# Antibody variants against a phage-associated antirepressor

The antibody Fv covered a mostly helical surface of its target, a phage-associated antirepressor from bacteria. The patch mixed hydrophobic and polar side chains and extended into an acidic loop near the end of the sequence shown. All structures and effects on binding described here were computed, and none was measured in an experiment.

Target sequence: MINEIKVGKNNLLVREVAKLASRYGVIIGEKRLWNILREWGLIFKNSTEPKQCGVDRGYFIVIEGFAQNGQYRFPFYTTRVTPKGQEYIINRIRLMDSEEFIIED

Starting design: VH: QVQLVQSGAEVKKPGSSVKVSCKASGYNFTFHDISWVRQAPGQGLEWMGRIDPKSGGTNYAQKFQGRVTITADKSTSTAYMELSSLRSEDTAVYYCARTSELLSGQLVLPYWGQGTTVTVSS VL: QSVLTQPPSASGTPGQRVTISCSGSSSNIGVNGANWYQQLPGTAPKLLIYDSDIKYRGVPDRFSGSKSGTSASLAISGLQSEDEADYYCAATDSKTGELVFGGGIKLTVL

The two are predicted to dock like this:
């Protein structure tokens, strides 16, 4: 089934990218994926904010949304991974030889 | 550590066949294709074909179609390349390489065997 | 001869920047980009660049790749004597699924 599923057309949450990776034989959780992105210098440490290099390369965008808690409306910001970023991340992980990324049969 | 260890050098006569082995270790053999690439003395690299060890499916370069057979044995984590009807121009170093297929379909060869010299002389 | 066309040789002096070209077609480099391999004498090739401009792990920062249309380039800045090697571009043909190589370019460091 590897390579039958194309990277989506939408910007995805990092959690959604982690799920997508399993279709390409990569078992990785969201927490580990965030840490890898920080190790790669694409996301600030202890943060979900993308570094400018990740934005300039077209891997990430930041989406402003609003949440309502009772009568108060609050802006919030989420990091989304572009189709280009999804492909880059999954390809790079597939080229790694780390045992923690178990490939499904 | 990912390793691809190939069988030893071969000297063959024209018209015969050669079978080169490639034993993989350090990863799950069924997760990645194995490609075969050759290099004649003083010449460039030539991709011969690849095998998906999980399914046994192969893709051969047009130049070698009909003469090359690539197989894999999952129980020993070993790929094989057999080239038949050998000629002097088949004298080359033969490499196996672990193949990563990118999402675009691009083939990338991050790990290579040490090479096997095959000499065809009468 | 080779599906991808490379000049047969190039040269430079230590510290110089050199650029190595590779010319393909719409069905290979144009669609899929290129990979770059370094081959030191007597050794198997090593992957340098994949997807046209992404360095493989452990590759020095002085190596970079780019793509323009149906052509790809490998640049080496701050040239060092150990960079003397053969360099191959490669691409996947979208019609046949075959991996195709350039003829290789011998880089001499003077």
């Amino acid at each position: 089934m590897i390579n039958e599923i194309k990277v989506g057309k939408n910007n995805l949450l990092v959690r959604e990218v982690a799920k997508l990776a399993s279709r390409y034989g990569v078992i990785i959780g969201e927490k580990r994926l965030w840490n890898i992105l920080r190790e790669w210098g694409l996301i600030f440490k202890n943060s979900t904010e993308p570094k400018q290099c990740g934005v300039d390369r077209g891997y990430f965008i930041v989406i402003e949304g609003f949440a309502q808690n009772g009568q108060y409306r609050f802006p919030f910001y989420t990091t989304r991974v572009t189709p280009k970023g999804q492909e880059y991340i999954i390809n790079r992980i597939r080229l790694m030889d780390s045992e923690e990324f178990i490939i499904e049969d | 550590q990912v390793q691809l260890v190939q069988s030893g050098a071969e000297v063959k006569k024209p018209g015969s066949s050669v079978k080169v082995s490639c034993k993989a270790s350090g990863y799950n053999f069924t997760f990645h294709d194995i490609s075969w690439v050759r290099q004649a003395p003083g010449q460039g690299l030539e991709w011969m074909g690849r095998i998906d060890p999980k399914s046994g499916g192969t893709n051969y370069a047009q130049k070698f179609q009909g003469r090359v057979t690539i197989t894999a044995d999952k129980s020993t984590s070993t790929a094989y390349m057999e080239l038949s009807s050998l000629r002097s121009e088949d004298t080359a170093v033969y490499y196996c390489a672990r193949t990563s297929e990118l999402l675009s379909g691009q083939l990338v060869l991050p790990y290579w065997g040490q090479g096997t010299t095959v000499t065809v002389s009468s | 001869q080779s599906v991808l066309t490379q000049p047969p040789s190039a040269s430079g002096t230590p510290g110089q920047r050199v650029t190595i070209s590779c010319s393909g077609s719409s069905s290979n480099i144009g669609v899929n980009g290129a990979n770059w391999y370094q081959q030191l004498p007597g050794t198997a090739p090593k992957l340098l660049i994949y997807d046209s401009d992404i360095k493989y792990r452990g590759v020095p920062d002085r190596f970079s790749g780019s793509k323009s249309g149906t052509s790809a380039s490998l640049a080496i800045s701050g040239l060092q004597s150990e960079d003397e090697a053969d360099y191959y571009c490669a691409a996947t043909d979208s019609k046949t699924g075959e991996l195709v190589f350039g003829g290789g370019i011998k880089l001499t460091v003077l």

Residues are numbered sequentially along each chain, not by an antibody scheme, and binder residues are marked heavy or light. In the starting model, CDR-H3 lay against the target helix that includes Glu87 to Leu95, with CDR-L2 alongside. CDR-H1 reached target Ile103 and Glu104 in the acidic loop.

## 1. Heavy Ser100→Glu

Heavy Ser100→Glu greatly reduced predicted binding relative to the starting design, which was retained. This CDR-H3 serine had only grazed target Arg94 and Leu95, and the mutant could not be placed reliably on the target. Despite the nearby arginine, a longer, charged side chain was probably hard to accommodate beside the leucine.

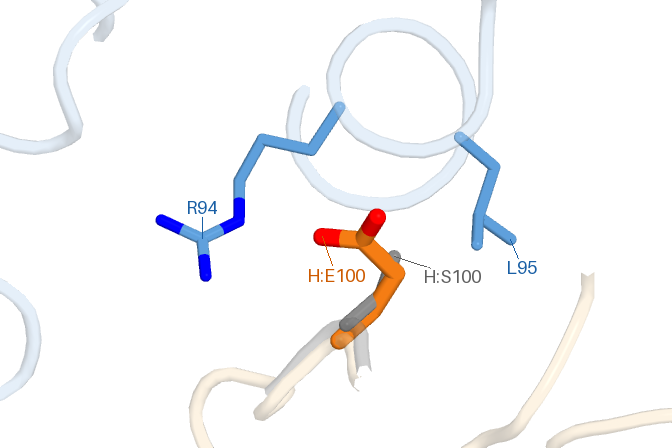
Heavy Ser100→Glu overlaid on the earlier pose, with the old side chain gray, the new one orange, and target Arg94 and Leu95 blue. Throughout, dashed lines are the polar contacts of just the one model drawn; the discussion ignores those that don't recur across predictions.

## 2. Heavy Leu102→Glu

Predicted affinity was far lower with heavy Leu102→Glu, and the starting design stayed in place. The leucine, in CDR-H3, had rested against target Asn91, whereas the glutamate mutant gave no dependable model of the complex. Pressing a carboxylate against the helix may have cost it water without supplying a partner for its charge.

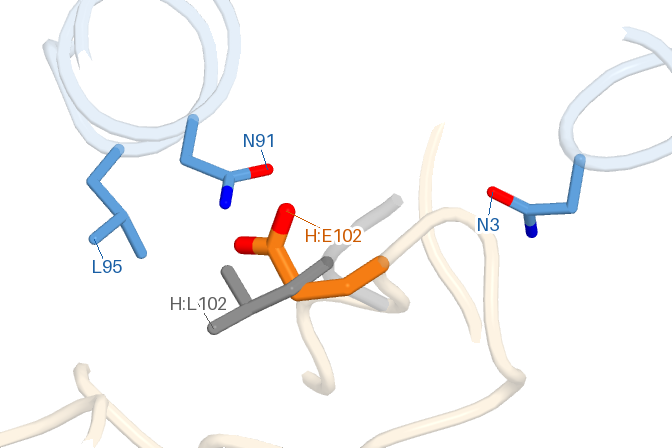
Heavy Leu102→Glu on the earlier pose, with target Asn3, Asn91 and Leu95.

## 3. Heavy Phe31→Lys

Heavy Phe31→Lys improved predicted binding, making this mutant the best design so far. The CDR-H1 phenylalanine had packed against target Ile103 and Glu104, while the lysine merely brushed target Gly25. These contacts did not explain the gain, although a flexible, water-friendly side chain may have suited the edge of the acidic loop better than an aromatic ring.

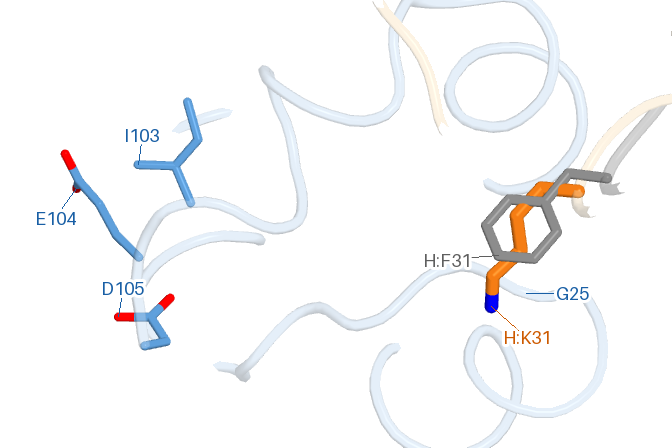
Heavy Phe31→Lys with target Gly25, Ile103, Glu104 and Asp105.

## 4. Heavy Glu101→Gly

With heavy Glu101→Gly, predicted binding was essentially unchanged from the best design so far, and the replacement was not kept. Both residues hydrogen-bonded to target Arg94 through the CDR-H3 backbone, which probably explained why the side chain was dispensable. Heavy Arg98 gained a salt bridge to target Asp97, without a net benefit.

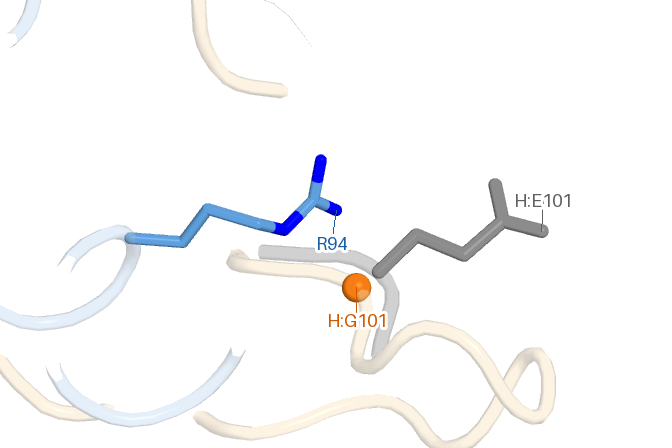
Heavy Glu101→Gly beside target Arg94.

## 5. Heavy Ser104→Leu

Heavy Ser104→Leu sharply lowered predicted affinity and was set aside. The serine had made only glancing contact with target Glu87, yet the leucine mutant had no trustworthy placement. That slight contact hardly accounted for the loss, so CDR-H3 may have needed a small or polar residue here to hold its shape.

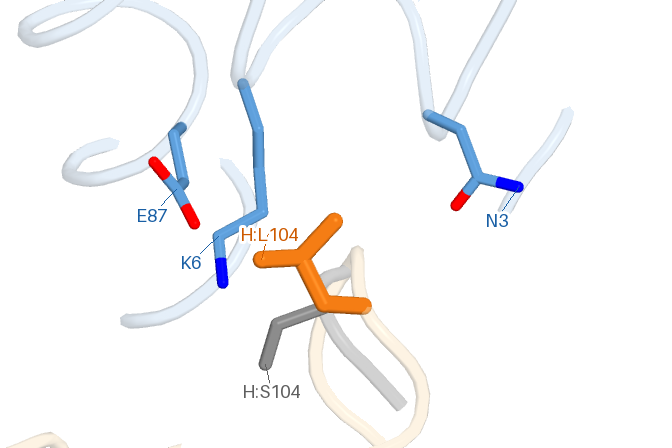
Heavy Ser104→Leu superimposed on the earlier pose, with target Asn3, Lys6 and Glu87.

## 6. Heavy Leu102→Ser

Predicted binding was strongly reduced by heavy Leu102→Ser, so the leucine stayed. In the best design so far it lay against target Asn91 and Leu95, while with serine the arrangement of the complex was uncertain. Since a small neutral residue fared poorly, as glutamate had, the likely common cause was the loss of nonpolar bulk against the helix.

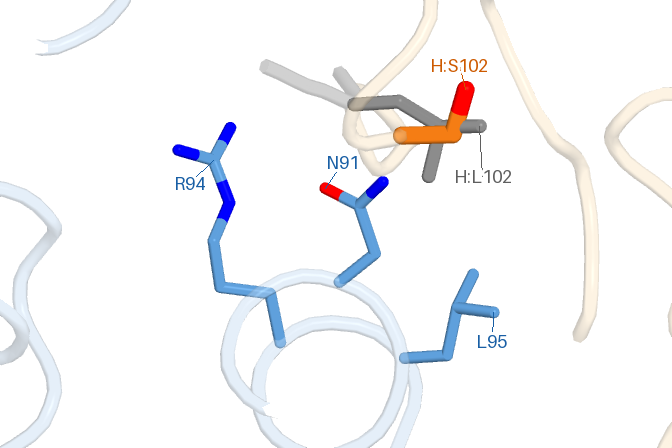
Heavy Leu102→Ser on the earlier pose, with target Asn91, Arg94 and Leu95.

## 7. Heavy Leu103→Ser

The heavy Leu103→Ser mutant had much lower predicted affinity and was dropped. This CDR-H3 leucine had nestled among target Tyr24, Glu87 and Ile90, with its backbone hydrogen-bonded to target Asn91. No reliable complex emerged with serine. Serine could in principle make the same backbone bond, which pointed to lost side-chain packing as the cause.

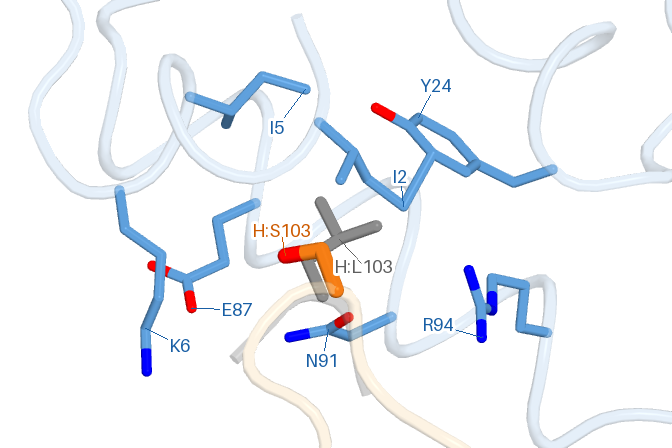
Heavy Leu103→Ser overlaid on the earlier pose, among target residues including Tyr24, Glu87 and Asn91.

## 8. Heavy Leu103→Ile

Heavy Leu103→Ile left predicted binding about unchanged and was not carried forward. Isoleucine preserved the contacts with target Tyr24, Glu87 and Ile90 and the backbone bond to target Asn91, against which it also packed. Heavy Lys31 and Lys54 gained salt bridges to target Asp105, to no overall advantage. The site apparently accepted either branching pattern in a hydrophobic side chain of this size.

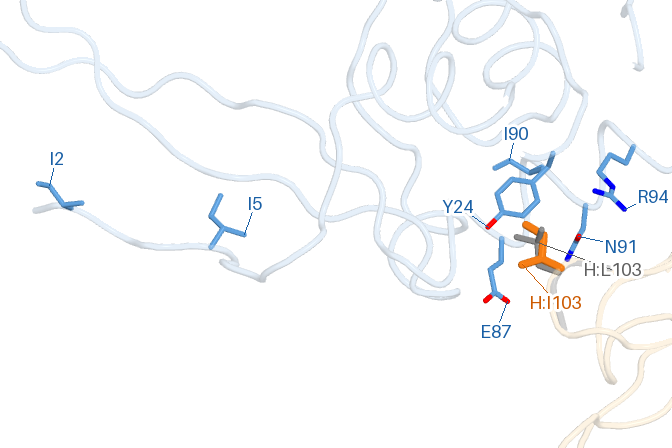
Heavy Leu103→Ile among target residues including Tyr24, Glu87, Ile90 and Asn91.

## 9. Heavy Arg98→Leu

Heavy Arg98→Leu caused a large reduction in predicted binding and was discarded. From the base of CDR-H3, the arginine had hydrogen-bonded to the backbone of target Leu95 and Met96. The mutant's position on the target could not be established. A leucine side chain cannot donate hydrogen bonds, so the replacement probably removed a polar anchor at the end of the helix.

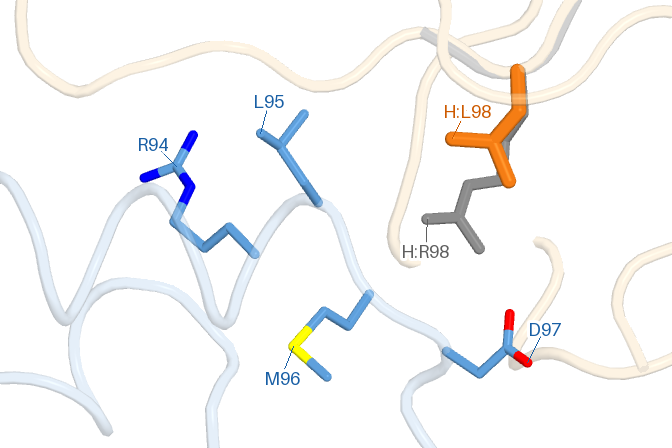
Heavy Arg98→Leu on the earlier pose, with target Arg94, Leu95, Met96 and Asp97.

## 10. Heavy Leu103→Asp

Predicted affinity was far lower for heavy Leu103→Asp, and the best design so far stood. Leucine's packing against target Tyr24, Glu87 and Ile90 and its backbone bond to target Asn91 gave way to an uncertain complex. Like serine, aspartate probably supplied too little hydrophobic surface, and repulsion from target Glu87 may have added to the cost.

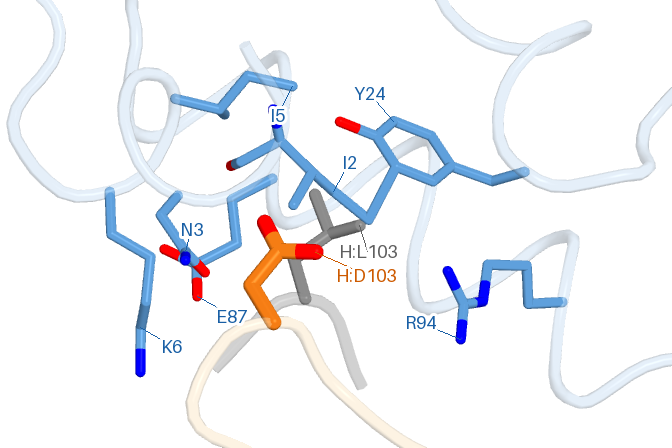
Heavy Leu103→Asp superimposed on the earlier pose, among target residues including Tyr24, Glu87 and Arg94.

## 11. Heavy Val108→Phe

Heavy Val108→Phe severely reduced predicted binding and was not retained. The CDR-H3 valine had sat against target Leu95, but the phenylalanine mutant yielded no credible bound arrangement. Both residues are hydrophobic, so the ring was probably too large for the space, or else altered the loop's shape.

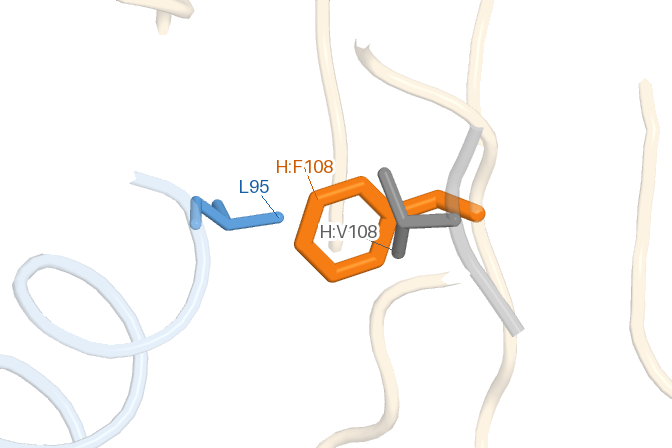
Heavy Val108→Phe on the earlier pose, beside target Leu95.

## 12. Light Asn32→Lys

Predicted affinity was higher with light Asn32→Lys, which joined heavy Lys31 in the best design so far. Neither residue at this CDR-L1 position touched the target consistently. New contacts appeared elsewhere: heavy Val2 packed against target Ser98, the backbone of heavy Gln1 hydrogen-bonded to target Glu100, and heavy Gly26 and target Glu99 formed a hydrogen bond between their backbones. The benefit was presumably indirect, since no local contact explained it.

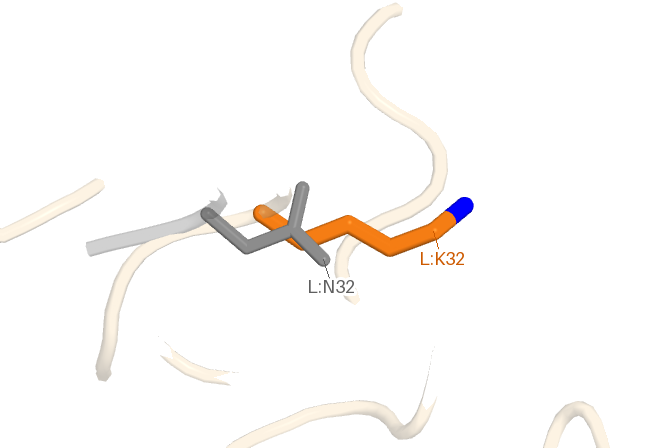
Light Asn32→Lys, with no target residue near enough to be drawn.

## 13. Heavy Glu101→Pro

Predicted binding was practically unchanged by heavy Glu101→Pro, and glutamate was kept. The backbone hydrogen bond to target Arg94 survived, although heavy Leu103 lost a contact with target Val7. Tolerance of both flexible glycine and rigid proline suggested that this position contributed mainly through its backbone.

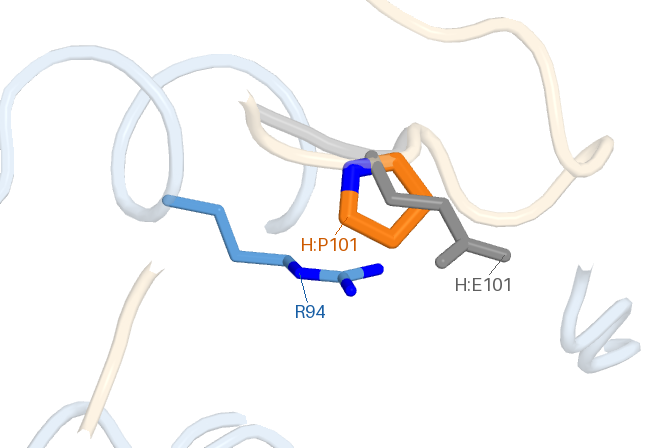
Heavy Glu101→Pro beside target Arg94.

## 14. Heavy Ser100→Asn

Heavy Ser100→Asn improved predicted binding and was carried forward with the two lysines. Serine had by now packed against target Leu95, and asparagine did likewise, but the antibody shifted on the target. Heavy Arg98 gained a salt bridge to target Asp97, and heavy Tyr111 both hydrogen-bonded to and packed against that aspartate. The contacts of heavy Gln1, Val2 and Gly26 with target Glu100, Ser98 and Glu99 were lost.

The gain may have come from this closer hold on target Asp97. Being neutral and shorter than glutamate, asparagine plausibly fitted where the acid had not.

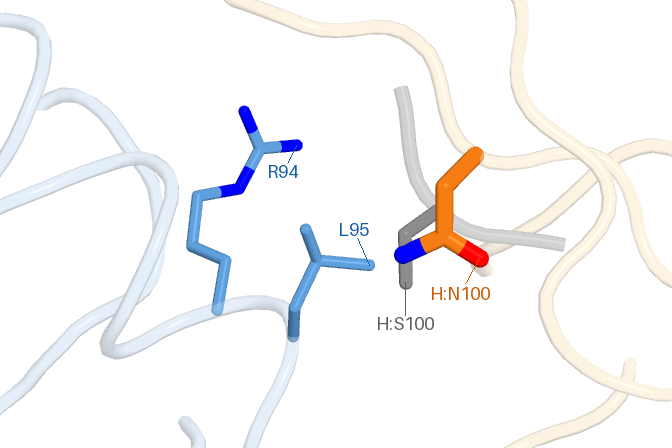
Heavy Ser100→Asn with target Arg94 and Leu95.

## 15. Heavy Lys31→Ile

Heavy Lys31→Ile left predicted affinity roughly unchanged, so lysine remained. In the best design so far, the lysine lay against target Glu104, whereas isoleucine met target Ile103 as the antibody shifted. A positive charge therefore seemed unnecessary here, and the earlier gain may have owed more to removing phenylalanine.

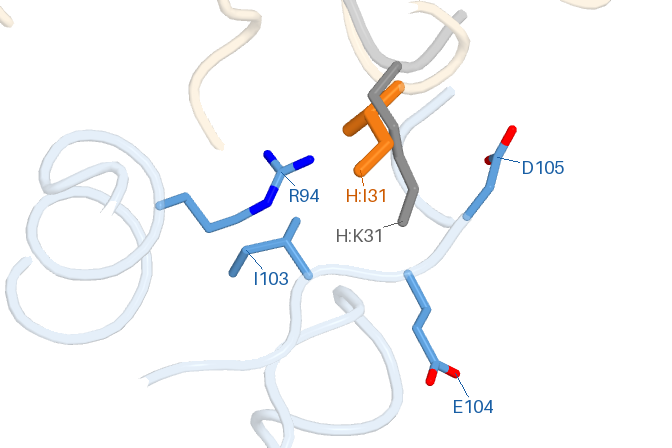
Heavy Lys31→Ile with target Arg94, Ile103, Glu104 and Asp105.

## 16. Heavy Leu103→Pro

Predicted binding was greatly reduced with heavy Leu103→Pro, and the mutant was set aside. Leucine had contacted target Val7, Tyr24, Glu87, Ile90 and Asn91, with a backbone hydrogen bond to the last of these. With proline, no convincing complex was obtained. Although nonpolar, proline is shorter, restricts the backbone and lacks an amide hydrogen, so it may have disrupted both the packing and the bond.

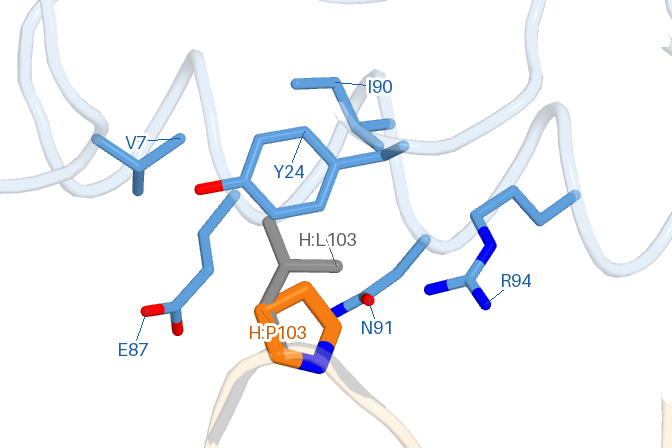
Heavy Leu103→Pro overlaid on the earlier pose, with target Val7, Tyr24, Glu87, Ile90, Asn91 and Arg94.

## The best design and what the predictions favor

Mutant 14 was the best overall, combining heavy Phe31→Lys + heavy Ser100→Asn + light Asn32→Lys. Its predicted affinity was far higher than that of the starting design, and its interface was modelled with confidence.

Final design: VH: QVQLVQSGAEVKKPGSSVKVSCKASGYNFTKHDISWVRQAPGQGLEWMGRIDPKSGGTNYAQKFQGRVTITADKSTSTAYMELSSLRSEDTAVYYCARTNELLSGQLVLPYWGQGTTVTVSS VL: QSVLTQPPSASGTPGQRVTISCSGSSSNIGVKGANWYQQLPGTAPKLLIYDSDIKYRGVPDRFSGSKSGTSASLAISGLQSEDEADYYCAATDSKTGELVFGGGIKLTVL

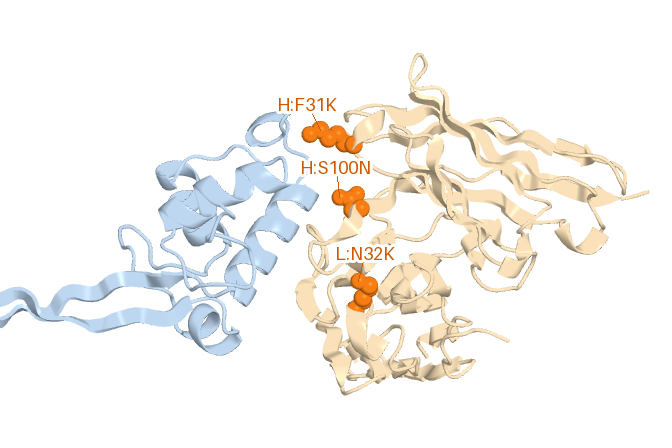
The whole final complex, with the target pale blue, the binder pale orange and the side chains that differ from the start as orange spheres.

In this model, CDR-H3 carried most of the interface. Heavy Leu103 sat among target Val7, Tyr24, Glu87, Ile90 and Asn91, and heavy Leu102 also covered that asparagine. Heavy Asn100 and Pro110 and light Tyr50 and Tyr56 surrounded target Leu95, while heavy Arg98 and Tyr111 held target Asp97. Light Ile54 met target Tyr88, light Arg57 bonded to the backbone of target Leu95 and Met96, and light Asp51 lay near the like charge of target Glu87, but none of these light positions was varied.

The predictions favor a binder that presses aliphatic side chains against the helix and anchors its end with polar bonds: leucine at heavy 102, leucine or isoleucine at heavy 103, and arginine at heavy 98. Around that core they favor compact residues, namely asparagine at heavy 100, serine at heavy 104 and valine at heavy 108. Heavy 101 appears to need only its backbone. At the periphery, lysine is preferred to phenylalanine at heavy 31, where isoleucine serves about as well as lysine, and lysine is preferred to asparagine at light 32. The replacements to avoid, by these predictions, are acids at heavy 100, 102 or 103, serine in place of either core leucine, proline at heavy 103, leucine at heavy 98, and bulkier hydrophobic residues at heavy 104 or 108.